# Substitutions in a nanobody against an Archaeoglobi metal-binding protein

Target, a metal-binding protein from Archaeoglobi (possibly a single domain): MQKEEVVVLHLVLFHVKRILEEAGIANGHFRAYENLGISPVNINRSKSDHKKAVLLLCKGIAEVFRTNQAKLLQNPRIKESIEMAKIIAH

Starting nanobody, numbered sequentially along the chain: EVQLAESGGGLVEPGGSLRLSCAASGRTDRIFLMGWGRQAPGKQRELVATIYRFGETLYVDSVKGRFTISRDNAKNTVYLQMNSLKPEDTAVYYCNAVHRTSEGRLKLSWGQGTQVTVSS

Modelled complex:
Amino acid sequence: MQKEEVVVLHLVLFHVKRILEEAGIANGHFRAYENLGISPVNINRSKSDHKKAVLLLCKGIAEVFRTNQAKLLQNPRIKESIEMAKIIAH
Amino acid sequence: EVQLAESGGGLVEPGGSLRLSCAASGRTDRIFLMGWGRQAPGKQRELVATIYRFGETLYVDSVKGRFTISRDNAKNTVYLQMNSLKPEDTAVYYCNAVHRTSEGRLKLSWGQGTQVTVSS
């Protein structure tokens, strides 16, 4: 995966995180991501740094989904963002 | 596909303001987010501000409180209001968009750029 593709993933998954936080169901599942201190707009951080950020976002999103599946299926913004992330992860 | 057209660059004194515009055309229904990046002489391109389809915004720390990204959905246009400009803001500013291609992949596309020069 090229660095640009990783940065696009980071931008999209960051958006999913923000939506889950606004919905009140993030429940601390993104603490490891936040501790990394890498924003998707910091595109000059290494490809490896962006890959770590993407991995932590994926883990946090998966944890939220295990505990909140019915709520998540009711939110169209979350559904659309998840479909975009699946397309990237192909 | 998606085409991006920037405008509004120019020369301004320190402390001044400029407003950049970027009109998107083509398959604008496939755009997930739009934003602005910049490239100063001798530096790597950086992202500056991003606005997502549902209106959420994200800024690089160096411009927070000074720059504001906004969108006019009816015109498929994003704006970057740049206030309190500093010499270090001098760069070519590029509009960008993350969009779905006809193959279903997400791609980051860039415009041609508009020069912003902050100088006394």

The site was mostly helical. It combined the target's hydrophobic V8, L11, V12, F14, M84 and I88 with its polar H15, R18, R77 and E80, and an adjoining loop spanning P40 to N44. All structures were modeled, so every binding effect below is a prediction, not a measurement. Substitutions refer to the nanobody, and each mutant was compared with the template, the best design up to that point.

## CDR1 and CDR3 against the helices

F32->Y + L108->M was predicted to improve binding and became the template. In CDR1, F32 had lain against target V12, H15 and M84. Tyrosine kept V12 and M84, reached E80 and S81, and hydrogen-bonded to S81, suiting a patch that is part hydrophobic and part polar. In CDR3, M108 kept leucine's contact with target E4, added a backbone hydrogen bond to it, and extended to V8. Either substitution could have supplied the gain.

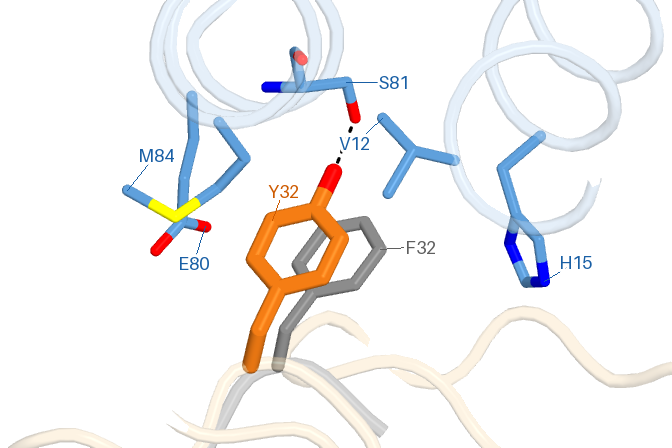
F32->Y beside target V12, H15, E80, S81 and M84, with the old side chain gray, the new one orange and target residues blue. These views use one predicted model apiece and draw its polar contacts as dashes; the description keeps to bonds found in a majority of the models.

## CDR2 and nearby CDR3 positions

Y59->F was predicted to be neutral, leaving the template unchanged. This CDR2 residue only grazed target V41 with or without its hydroxyl.

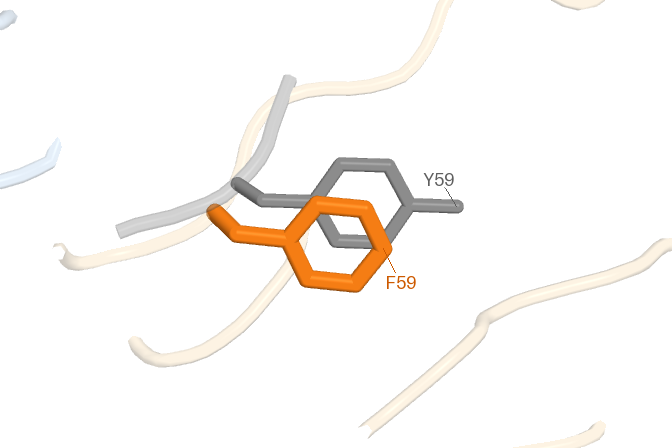
Y59->F, with no target residue near enough to draw.

T57->H was expected to hurt binding and was dropped. Both residues hydrogen-bonded to target R18 through the CDR2 backbone, so the contacts did not explain the loss.

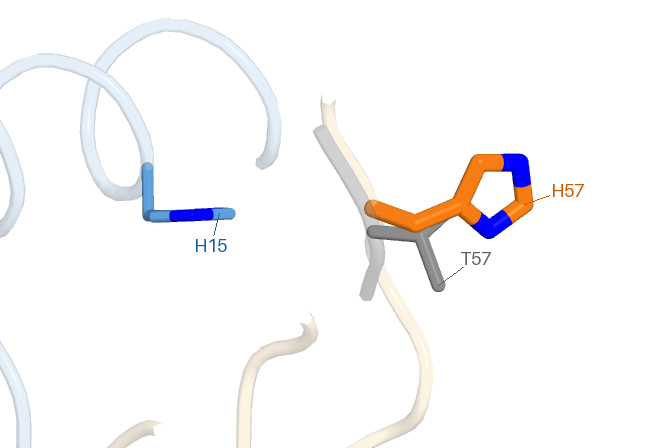
T57->H with target H15.

For E56->S + G104->L, no real change in binding was predicted, and neither was kept. In CDR2, serine gave up glutamate's salt bridge to target R77 but stayed against H15 and hydrogen-bonded to it. CDR3 position 104 remained at the fringe of target I87. Nanobody Y32 lost target V12 and S81, while L33 and L47 gained contacts on the helix bearing L11, perhaps in compensation.

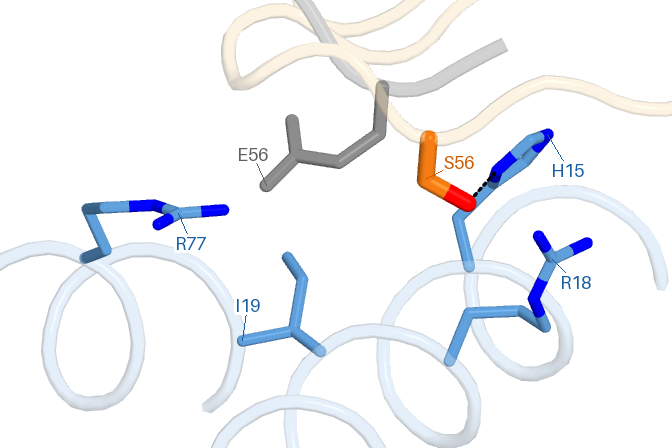
E56->S with target H15, R18, I19 and R77.

T57->D + V98->I was expected to make little difference and was set aside. Aspartate preserved the backbone bond to target R18, and in CDR3 isoleucine met target V8 as valine had. Neither added a new partner.

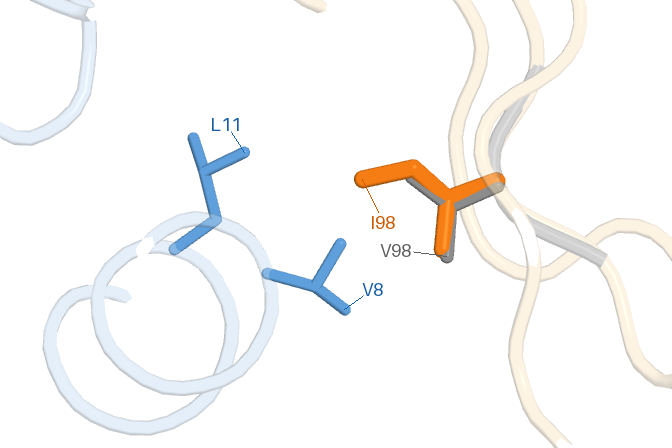
V98->I with target V8 and L11.

## Positions 32 and 52, near target V12 and H15

Y32->L was predicted to be deleterious, so tyrosine stayed. Leucine merely brushed target V12 and M84 and lost E80 and S81, including the hydrogen bond. Nanobody M108 also stopped resting on target E4. A shorter, nonpolar side chain probably filled this mixed patch less well in this template.

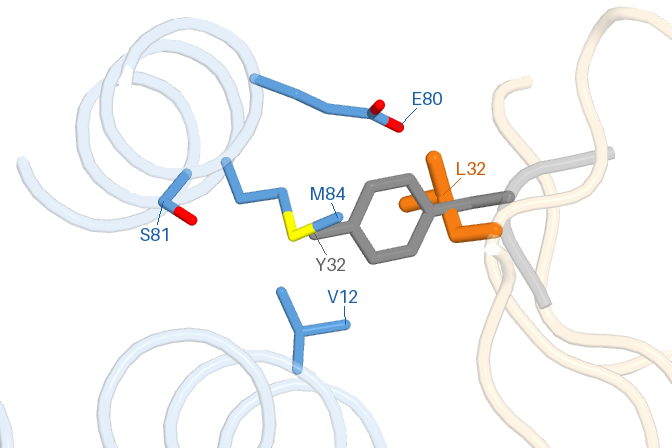
Y32->L with target V12, E80, S81 and M84.

The Y52->V mutant was expected to be a weaker binder and was discarded. Valine still touched target H15 from CDR2, and nanobody T50 gained L11 and a hydrogen bond to H15. However, Y32 lost target E80 and M108 lost its packing on E4, so the cost may have arisen elsewhere in the interface.

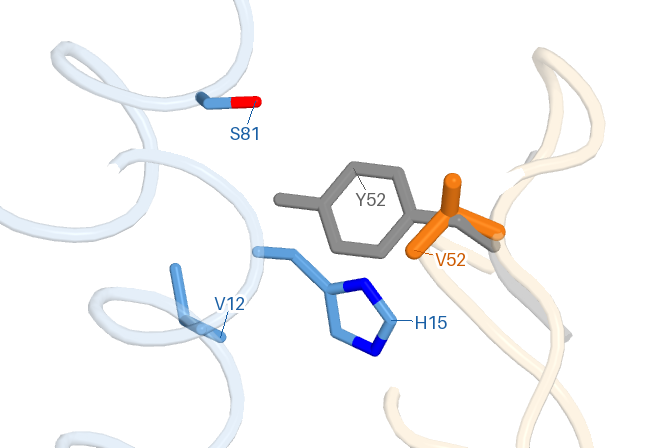
Y52->V with target V12, H15 and S81.

Y32->H was predicted to leave binding about the same and was not adopted. Histidine lost target V12 and S81 but held M84 and hydrogen-bonded to E80. A ring with a polar group apparently served both sides of the patch, as tyrosine did.

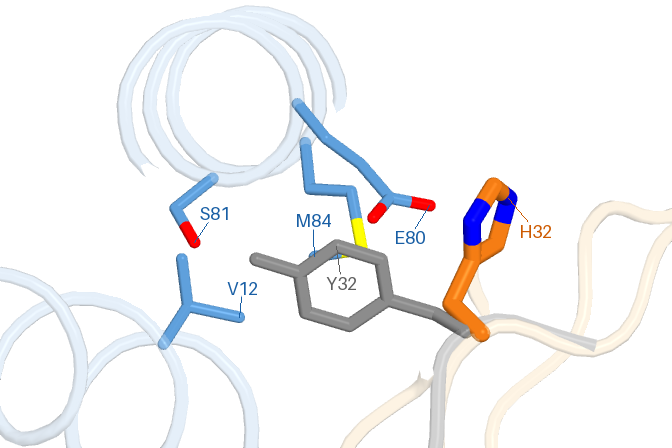
Y32->H with target V12, E80, S81 and M84.

Y32->V + Y52->N was predicted to be roughly neutral, and the template stood. V32 retained only target M84, while N52 stayed against H15. Nanobody L33 picked up target V12 and H15, and T50 hydrogen-bonded to H15, although L106 and M108 lost contacts. Neighbors may have covered for the missing rings. Neither tyrosine was therefore indispensable, and lost bulk alone could not explain the earlier single mutants.

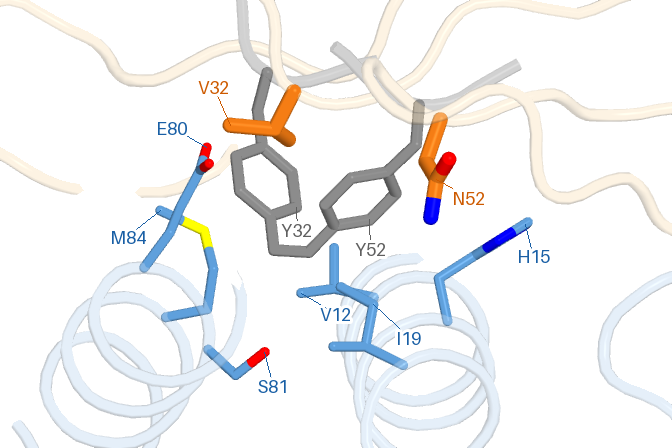
Y32->V + Y52->N with target V12, H15, I19, E80, S81 and M84.

## CDR2 near target R77, and CDR3 position 106

E56->W was predicted to impair binding and was rejected. Tryptophan spread over target H15, R18, I19 and E22, but the R77 salt bridge disappeared and nanobody Y32 lost V12 and S81. The serine mutant had tolerated those same losses, so a bulky ring among charged residues was a plausible culprit. Broader contact did not mean better predicted binding.

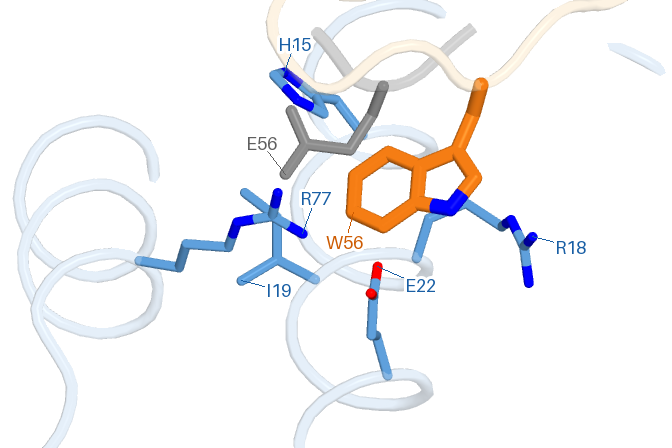
E56->W with target H15, R18, I19, E22 and R77.

F54->H was expected neither to help nor to hurt, and phenylalanine was retained. In CDR2, F54 had leaned on target P76, R77 and E80. The smaller ring kept R77, lost P76 and hydrogen-bonded to E80, possibly an even trade of surface for polarity.

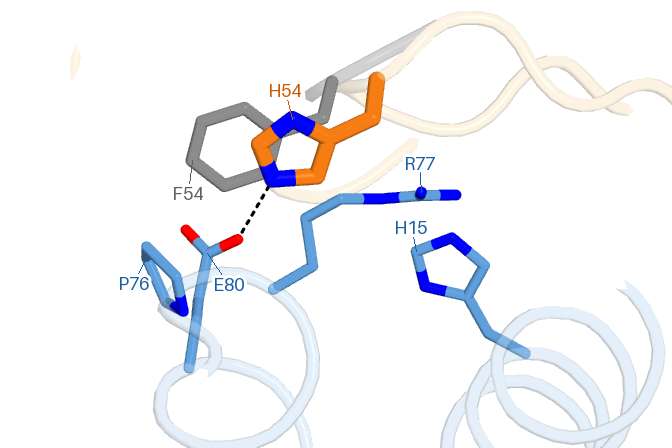
F54->H with target H15, P76, R77 and E80.

A weaker binder was expected from T50->K + L106->S, which went no further. In CDR2, lysine settled against target L11, which threonine had only skimmed, bringing a charge near hydrophobic surface. In CDR3, L106 had covered target V8, M84 and I88, whereas serine made only glancing contacts. Either change could have been responsible.

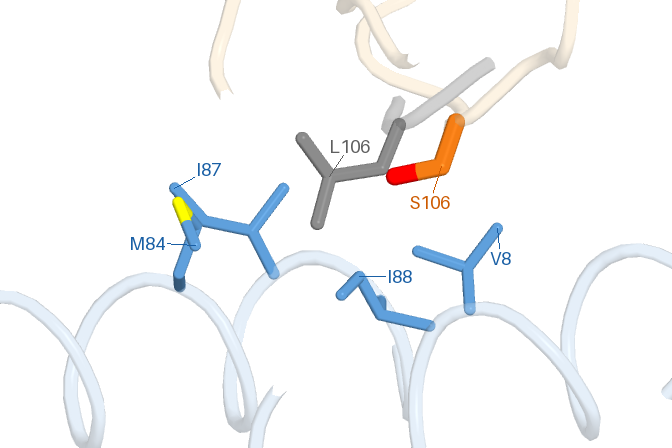
L106->S with target V8, M84, I87 and I88.

E56->N was predicted to impair binding severely, so glutamate remained. Asparagine replaced the salt bridge to target R77 with a hydrogen bond and left H15. The pose shifted: nanobody framework residues Q44 and R45 bonded to target N42, while Y32 lost V12, E80 and its bond to S81. Since serine had also removed the charge, the lost H15 contact and the shift were likelier explanations.

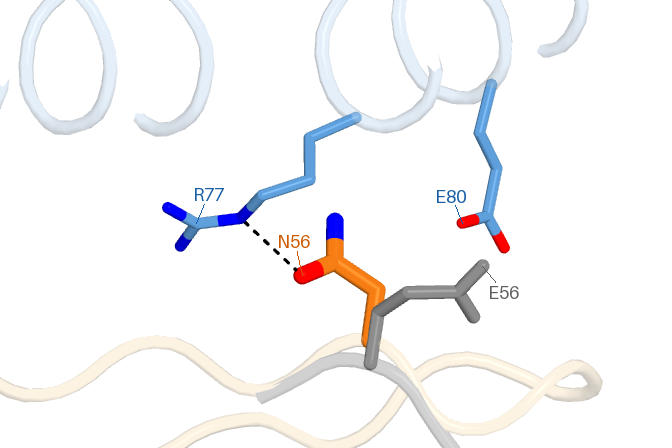
E56->N with target R77 and E80, the old binder laid onto the new pose.

F54->N + T57->V was expected to hurt and was not carried forward. N54 abandoned target P76, R77 and E80 for a hydrogen bond to H15, and V57 had no stable contact, forfeiting the backbone bond to R18. The pose moved, and nanobody Y32 lost target E80 and S81. The two substitutions' effects could not be separated.

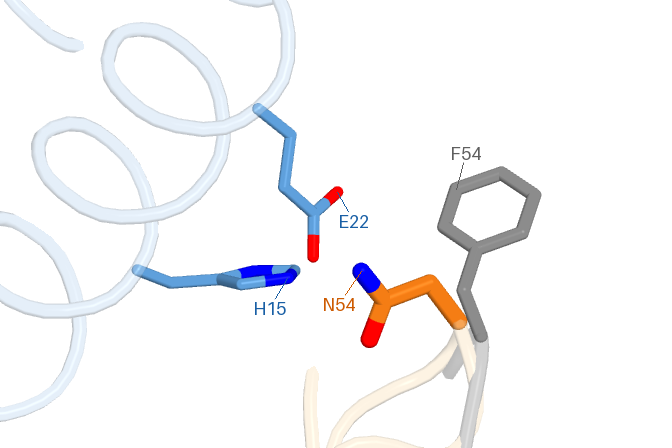
F54->N with target H15 and E22, the old binder laid onto the new pose.

F54->W was predicted to be beneficial and joined Y32 and M108 in the template. Tryptophan lay against target P76 and R77 and hydrogen-bonded to E80. Its broad ring and NH donor seemed to combine what phenylalanine and histidine had offered separately.

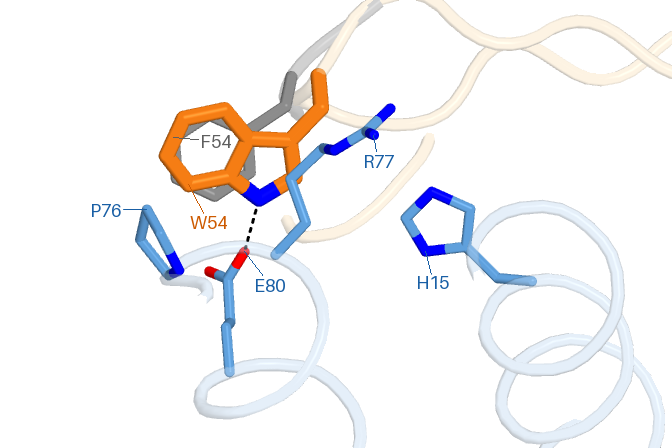
F54->W with target H15, P76, R77 and E80.

## Around target V8, M84 and I87

Y32->W + L106->N was expected to be a much weaker binder and was dropped. Y32 had been hydrogen-bonding to target H15 and S81 and touching V12, E80 and M84; tryptophan kept only M84. N106 held target I88 but lost V8 and M84. Nanobody W54 also left target P76, and T57 lost its bond to R18. Excess bulk at 32, polarity at 106, or both may have unsettled the interface.

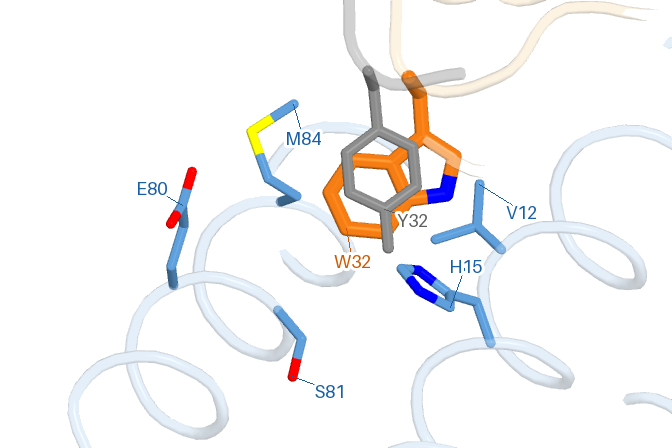
Y32->W with target V12, H15, E80, S81 and M84.

V98->D + L106->I was predicted to be deleterious, and the template was kept. Isoleucine preserved leucine's contacts with target V8, M84 and I88 and added I87. Aspartate still touched target V8, placing a carboxylate against a nonpolar side chain. That desolvation cost was the likelier cause, though it was not tested alone.

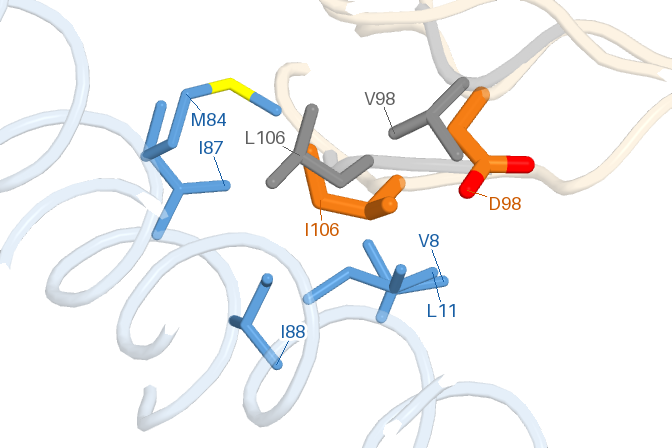
V98->D + L106->I with target V8, L11, M84, I87 and I88.

R100->L was predicted to improve binding and became the template. In CDR3, arginine had rested on target M84 and I87 without a salt bridge; leucine touched only I87. Contact shrank, so the benefit may have come from taking an unpaired charge off hydrophobic surface.

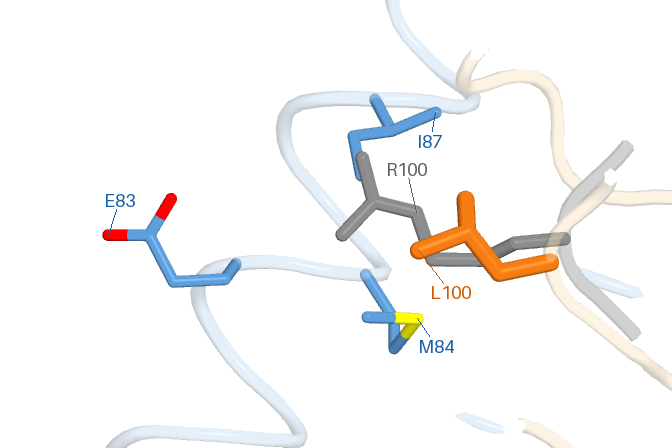
R100->L with target E83, M84 and I87.

## The resulting interface

The best design carried F32->Y + F54->W + R100->L + L108->M. It had a confidently modeled interface and was expected to be a far stronger binder than the starting nanobody.

Its sequence: EVQLAESGGGLVEPGGSLRLSCAASGRTDRIYLMGWGRQAPGKQRELVATIYRWGETLYVDSVKGRFTISRDNAKNTVYLQMNSLKPEDTAVYYCNAVHLTSEGRLKMSWGQGTQVTVSS

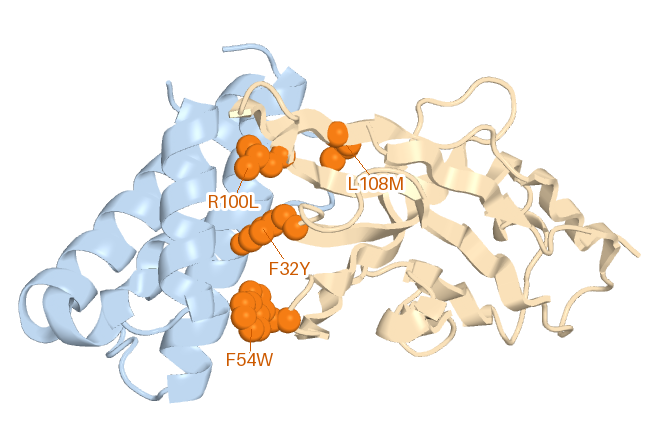
The final complex, target pale blue and nanobody pale orange, with side chains that differ from the start as orange spheres.

The predictions favored hydrophobic CDR3 side chains at 98, 100, 106 and 108, covering target V8, M84, I87 and I88. They favored rings with a hydrogen-bonding group where nonpolar and polar surface met: tyrosine at 32, between target V12, M84 and S81, and tryptophan at 54, over P76, R77 and E80. Histidine was tolerated at both. Nanobody Y52 and E56 held target H15, E56 also paired with R77, and the T57 backbone bonded to R18. Nanobody R53 paired with target E80, while L47, L58 and V60 covered V41, though these positions were never varied.

The predictions disfavored leucine at 32, valine at 52, tryptophan or asparagine at 56, and histidine at 57. On evidence from paired substitutions only, they also argued against tryptophan at 32, asparagine at 54 with valine at 57, and charged or small polar residues at 50, 98 and 106, where the target presents hydrophobic surface.